# Refining a minibinder against a Variovorax AsnC family regulator

The target is an AsnC family transcriptional regulator from Variovorax.

Target sequence: MSTDALAFCLDLGRAHASLTLKLDDDLGAFHGLNFADFTLLYMLLRAEQGRMPMVELARTLGLSMSALIRKMVLLEKTGLAERVEGSGNDTRRHAALRSGGRQLVRDAVTTVEAHCKEAVRCVDQRQLADAHELLRAL

Starting binder: SIEERFEKLFAVARRVGGEEGEKADDAAIDAYMYYLKVEGDPDALPEVEEVLEKKLRDMLARLLRR

Modelled complex:
């Protein structure tokens, strides 16, 4: 690709912002949720036993630790997630999904998937696979 | 700011690593949680700043010793 790196990064930022705006609208209207919180809860849903170290969650989500902690405080107040002590082989502080959060994410996944399908409706499968692999390498 | 200094503390704890870094990270989480609880009380903020500065100084000294 002859496109320079700056142009690519600016386009990536714009695409993410545009997608986020639309997802926030739908998640807000149907589930009382935003995409950032959905993403956090979804990571926990997929994590072993519904929990993962807070430092790894922050890294995976691209959040500072303080931003993650502030988000966790709000999610705890609404009963969707909680902080738990580590145990066994991993003593670090963990974030864990509560049953209410598990149900909310499961309900919201359908809405998010439908929107994502619509967002890429005109992208052929080869382009989508190539783009996905590129994003995973970043 | 207090936020920026907490972020530095988290970053230094990560760089120290190992059991000591992990304990420092957990302690920093607890300290930040306390800060969030009292951030609207000007009488409590000097205590938060004192604790934060001590933790940061201690972790920086450990990092430089490595």
């Amino acid at each position: 690709m002859s496109t320079d790196a700056l142009a690519f990064c600016l386009d990536l930022g714009r695409a993410h912002a545009s997608l986020t705006l639309k997802l926030d609208d739908d998640l807000g209207a149907f589930h009382g949720l935003n995409f950032a919180d959905f993403t956090l809860l979804y990571m926990l849903l997929r994590a072993e036993q519904g929990r993962m170290p807070m430092v790894e969650l922050a890294r995976t989500l691209g959040l500072s630790m303080s931003a993650l902690i502030r988000k966790m405080v709000l999610l705890e107040k609404t009963g969707l997630a909680e902080r738990v002590e580590g145990s066994g082989n991993d003593t670090r502080r963990h974030a864990a999904l509560r049953s209410g959060g598990r149900q909310l994410v499961r309900d919201a996944v359908t809405t998010v998937e439908a929107h994502c399908k619509e967002a890429v409706r005109c992208v052929d499968q080869r382009q989508l696979a190539d783009a996905h692999e590129l994003l995973r390498a970043l | 700011s207090i936020e920026e200094r907490f972020e530095k503390l988290f970053a230094v704890a990560r760089r120290v690593g190992g059991e000591e870094g992990e304990k420092a990270d957990d302690a920093a989480i607890d300290a930040y949680m306390y800060y969030l609880k009292v951030e609207g009380d000007p009488d409590a903020l000097p205590e938060v700043e004192e604790v934060l500065e001590k933790k940061l100084r201690d972790m920086l000294a450990r990092l430089l010793r490595r």

All structures and binding outcomes here are computed predictions rather than measurements.

## Round 1: Y32F

With Y32F, in the binder's second helix, the modelled interaction gets stronger. The tyrosine packs against target S66 and I69 and hydrogen-bonds to R70. Phenylalanine keeps the packing and gives up the bond, while binder E3 gains a hydrogen bond and packing with target S66. The ring seems to matter more than its hydroxyl, which may be costly to strip of water. This design becomes the incumbent.

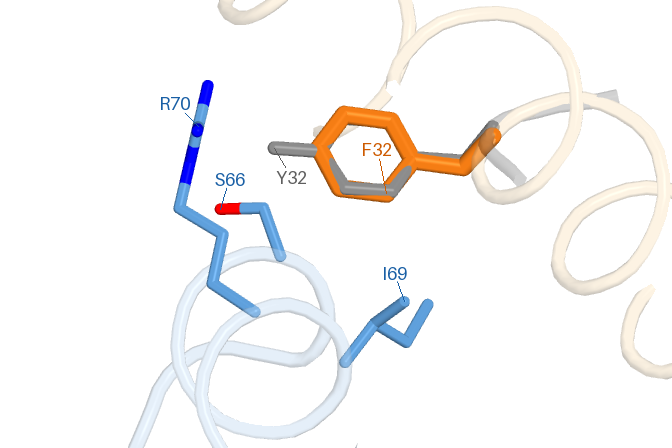
Y32F beside target S66, I69 and R70, with the old side chain in gray, the new one in orange and target residues in blue. These views use one predicted model apiece and draw its polar contacts as dashes; a bond that most other predictions lack is treated as absent in the text.

## Round 2: F10L

F10L, in the binder's first helix, is predicted to diminish binding sharply. The incumbent's phenylalanine rests on target M65 and I69, but the variant yields no reliable bound structure. Leucine is also hydrophobic, so the ring's reach or flat shape probably matters. F10 stays.

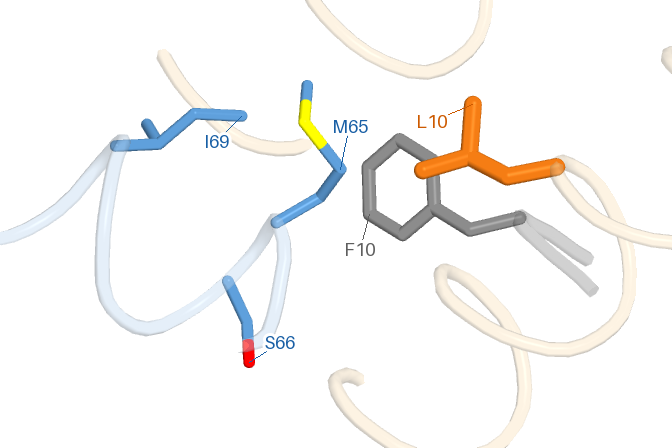
F10L with target M65, S66 and I69.

## Round 3: L36F

The modelled interface deteriorates badly with L36F, in the second helix. Leucine touches only target R70, whereas phenylalanine also reaches I69 and V73. Elsewhere, new salt bridges join binder D26 to target R93 and binder K37 to target E76. These gains do not explain the result, though a bulky ring might disturb the helix's fit. The swap is dropped.

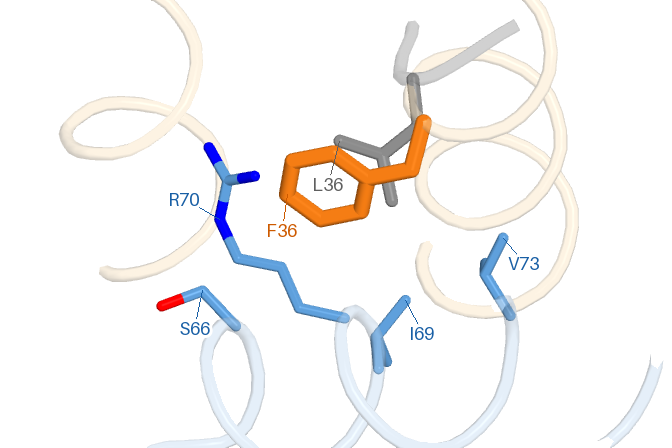
L36F with target S66, I69, R70 and V73.

## Round 4: I29F

Predicted affinity falls steeply with I29F. Isoleucine sits midway along the second helix, against target M54, M65, I69 and R93. The ring trades M65 for R83, and nearby binder D26 exchanges its packing and backbone hydrogen bond for a salt bridge to target R93. The larger side chain appears to displace its neighbours, so I29 is kept.

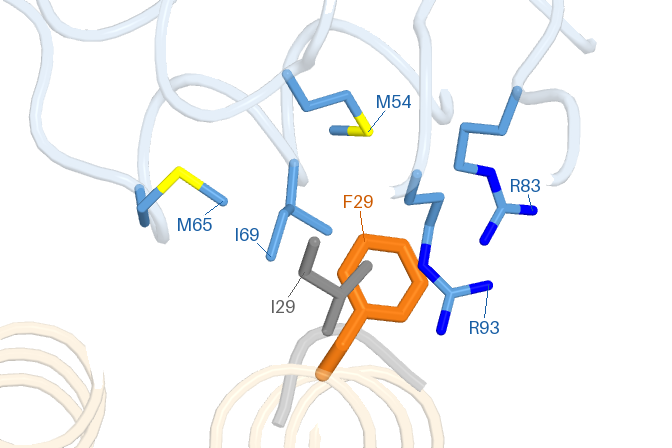
I29F amid target M54, M65, I69, R83 and R93.

## Round 5: F10M

F10M is predicted to be very harmful. Methionine holds on to target M65 but loses I69, and binder I29 loses touch with target R93. New packing from binder F6 and L36 does not compensate. Together with the leucine result, this suggests that spanning M65 and I69 takes a broad, rigid ring. The incumbent stands.

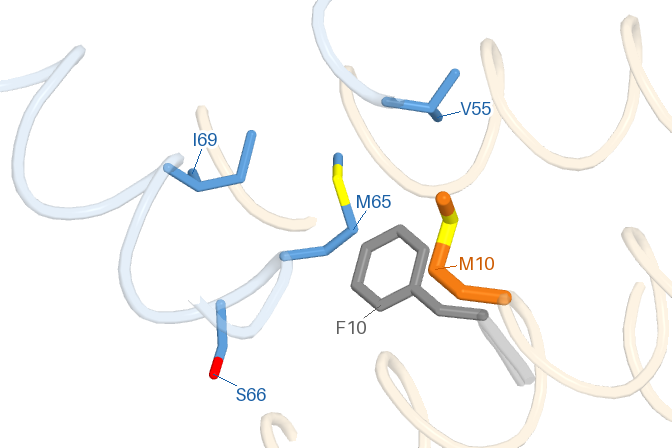
F10M near target V55, M65, S66 and I69.

## Round 6: L36Y

Under L36Y, the modelled interaction gets much weaker. Tyrosine keeps leucine's packing on target R70, adds a hydrogen bond to it and reaches V73. However, binder E39 loses its salt bridge to R70, and binder E3 loses its contacts with target S66. Both rings tried here fare poorly, which points to bulk as the problem. L36 remains.

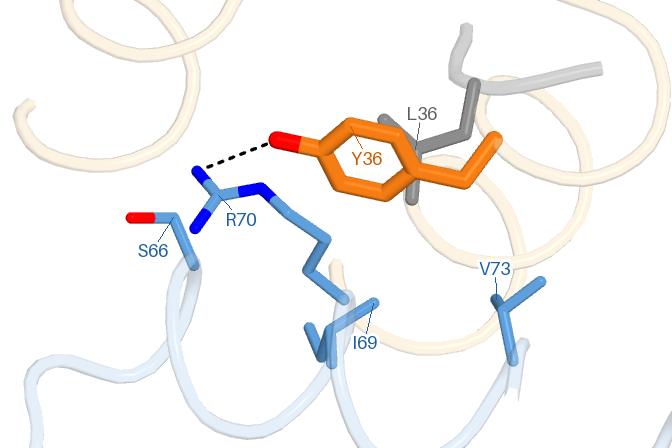
L36Y next to target S66, I69, R70 and V73.

## Round 7: I29V

I29V is predicted to diminish binding greatly. Valine is just a carbon smaller, yet it keeps only target I69, losing M54, M65 and R93. Since phenylalanine also does poorly, the site seems closely matched to isoleucine's size and shape. The swap is discarded.

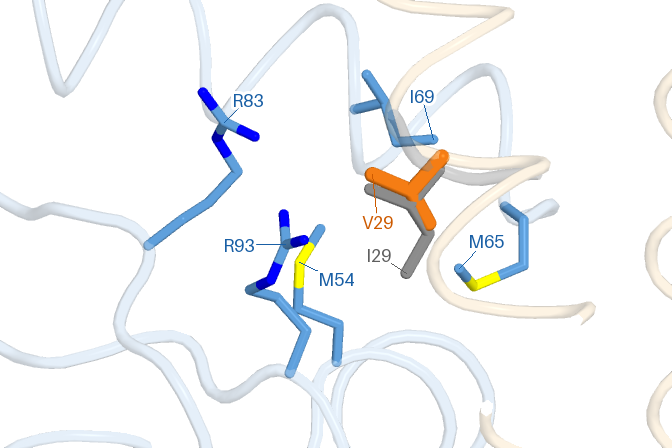
I29V with target M54, M65, I69, R83 and R93.

## Round 8: D26P

Predicted affinity falls dramatically with D26P. In the incumbent, this second-helix aspartate lies against target loop residues R92 and R93 and hydrogen-bonds to the R93 backbone. No dependable complex emerges for the variant. Proline's side chain cannot make that bond and tends to kink helices, and either could be responsible. The incumbent is unchanged.

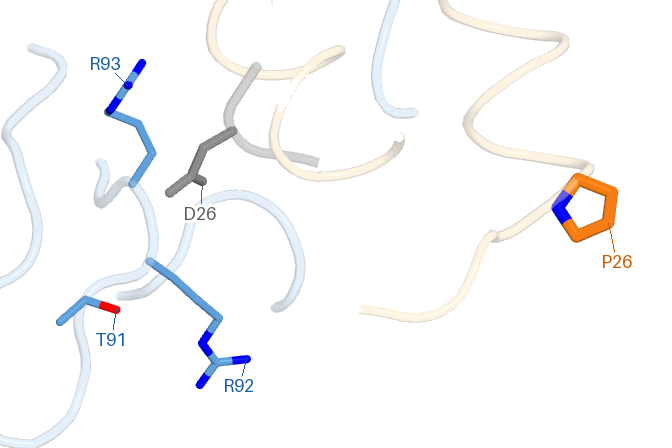
D26P, laid onto the earlier design's pose, beside target T91, R92 and R93.

## Round 9: D30Q

D30Q is predicted to be highly harmful. The aspartate, a helical turn beyond binder D26, forms a salt bridge with target R93. Glutamine is longer and neutral, and the variant's placement on the target becomes uncertain. The charge pair is probably an anchor, although length changes too. D30 is retained.

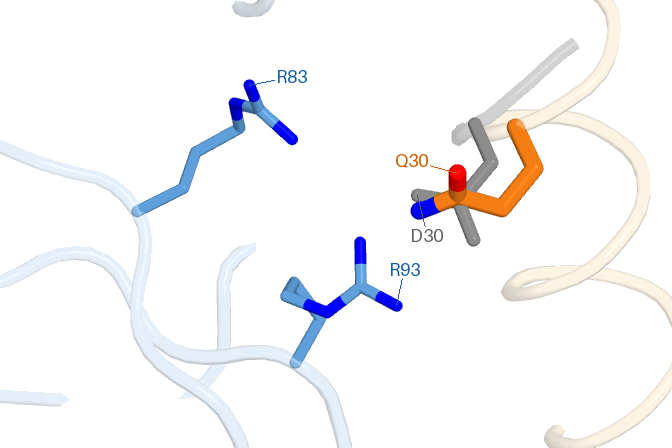
D30Q, laid onto the earlier design's pose, with target R83 and R93.

## Round 10: E7Q

With E7Q, in the first helix, the modelled interaction gets far weaker. Glutamate hydrogen-bonds to both the side chain and backbone of target S66, whereas the variant cannot be placed with confidence. Glutamine has nearly the same shape, so charge is the likely difference: a carboxylate is a strong acceptor for hydroxyl and backbone NH groups. E7 stays.

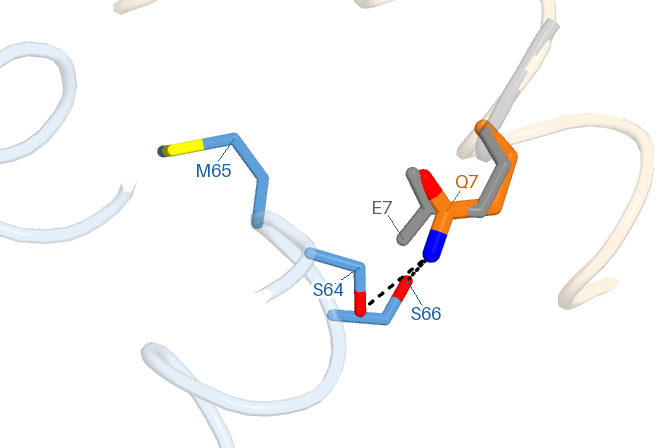
E7Q facing target S64, M65 and S66.

## Round 11: E3Y

The modelled interface deteriorates severely with E3Y. Near the start of the first helix, glutamate packs against and hydrogen-bonds to target S66 while forming a salt bridge with R70. The tyrosine variant gives no trustworthy binding arrangement, plausibly because a bulky neutral ring cannot replace that charge pair. It is set aside.

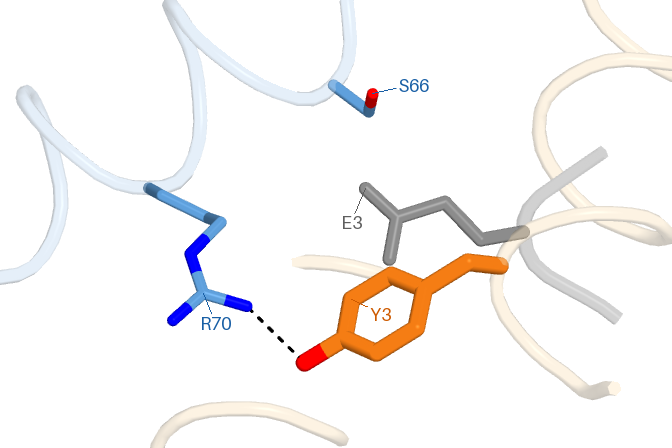
E3Y alongside target S66 and R70.

## Round 12: L36T

L36T is predicted to be harmless, leaving binding about level. Threonine touches target R70 as leucine does, while binder F32 also reaches R70 and binder E7 gains a hydrogen bond to the target M65 backbone. This position apparently tolerates modest side chains, polar or not, better than rings. With no clear gain, the incumbent keeps L36.

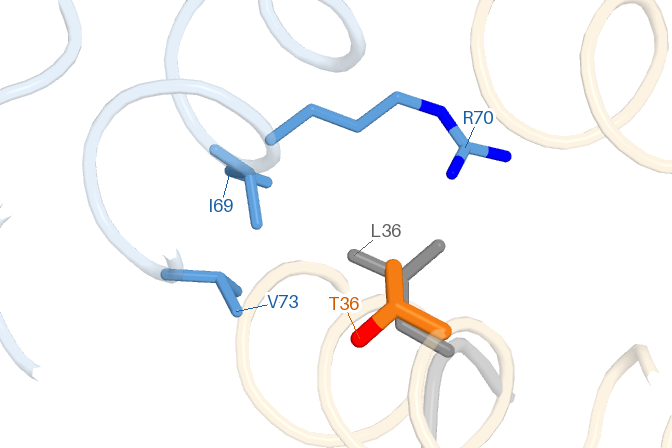
L36T near target I69, R70 and V73.

## Round 13: M33D

M33D, in the second helix, is predicted to boost binding. Methionine packs against target I69, V73 and R83. Aspartate gives up that packing for a salt bridge with R83, which sits on a strand. Pairing with the arginine seems worth more than the lost hydrophobic contact, even though binder D26 now lies near the like-charged target E85. This design is the new incumbent.

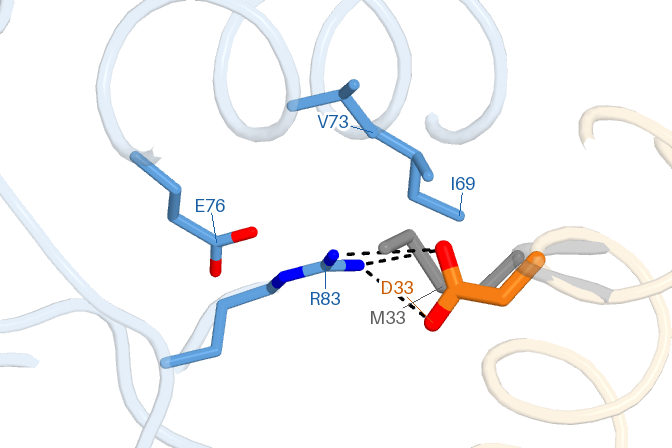
M33D with target I69, V73, E76 and R83.

## Round 14: E3D

Predicted affinity falls with E3D. Aspartate preserves the salt bridge to target R70 and the packing on S66, but loses the hydrogen bond to S66. The loss is milder than with tyrosine, suggesting that charge does much of the work and glutamate's extra reach adds to it. E3 is kept.

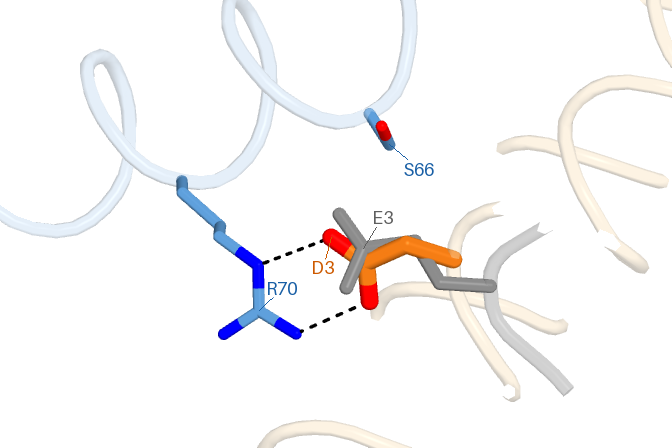
E3D beside target S66 and R70.

## Round 15: D26N

The modelled interface improves with D26N. Asparagine keeps the hydrogen bond to the target R93 backbone and the packing on R92, and adds a bond to the T91 backbone. It also removes the like-charge pairing with target E85. Binder E22 gains hydrogen bonds to target T91, though it approaches the acidic D90.

Some packing is lost, including that of position 26 on target R93 and of binder I29 on target M54. A neutral amide that both donates and accepts hydrogen bonds probably suits this loop better than an acid. The variant takes over as incumbent.

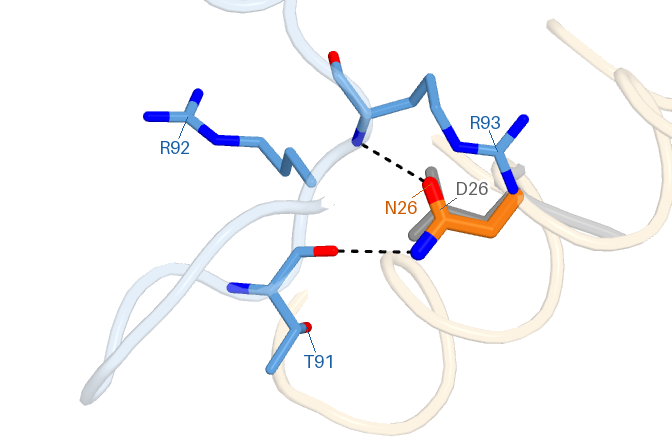
D26N against target T91, R92 and R93.

## Round 16: N26F

N26F is predicted to diminish binding drastically. Phenylalanine packs against target E85, R92 and R93 but forfeits asparagine's hydrogen bonds to the T91 and R93 backbone. As with proline, a side chain unable to bond to the loop appears to be a poor substitute. N26 stays.

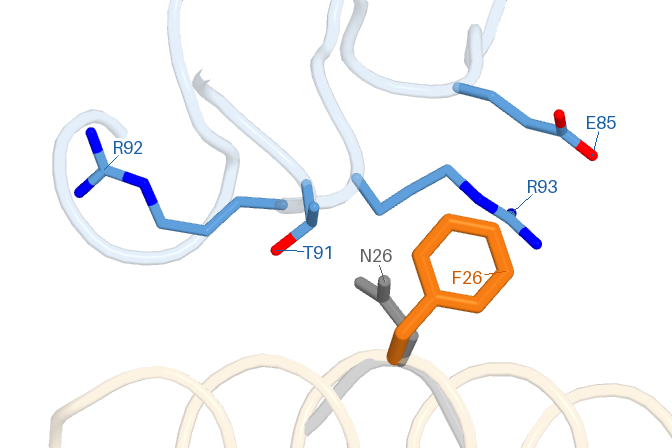
N26F with target E85, T91, R92 and R93.

## The final design

The best design is the incumbent from round 15, carrying Y32F+M33D+D26N. Its predicted binding is far stronger than the starting design's, and its interface is modelled with confidence.

Final binder: SIEERFEKLFAVARRVGGEEGEKADNAAIDAFDYYLKVEGDPDALPEVEEVLEKKLRDMLARLLRR

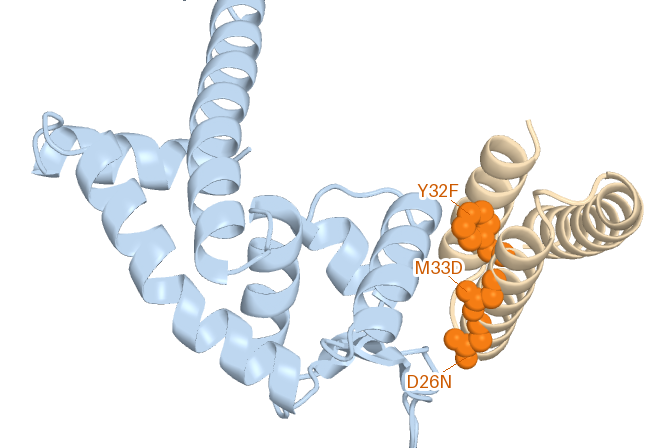
The final complex, with the target in pale blue, the binder in pale orange and side chains that differ from the start as orange spheres.

## What this target wants from a binder

The predictions favor a closely fitted hydrophobic centre on target M65 and I69. Binder position 10 does best with phenylalanine and position 29 with isoleucine. At position 32, against target S66 and I69, phenylalanine is preferred to tyrosine.

Around that centre, they favor acids facing the target's arginines: binder E3 with R70, D30 with R93 and D33 with R83. Binder E39 also pairs with R70, though it is never swapped. Binder E7 supplies a carboxylate for hydrogen bonds along target S64 to S66, and position 26 suits asparagine, which bonds to the backbone of target T91 and R93.

The models discourage neutralizing binder positions 3, 7 or 30, shortening E3, resizing I29 and replacing the ring of F10. They also disfavor proline or phenylalanine at 26 and aromatic rings at 36, where leucine or threonine suffices. On this surface, added contacts alone are a poor guide to predicted affinity, and fit, charge and hydrogen bonding appear to count for more.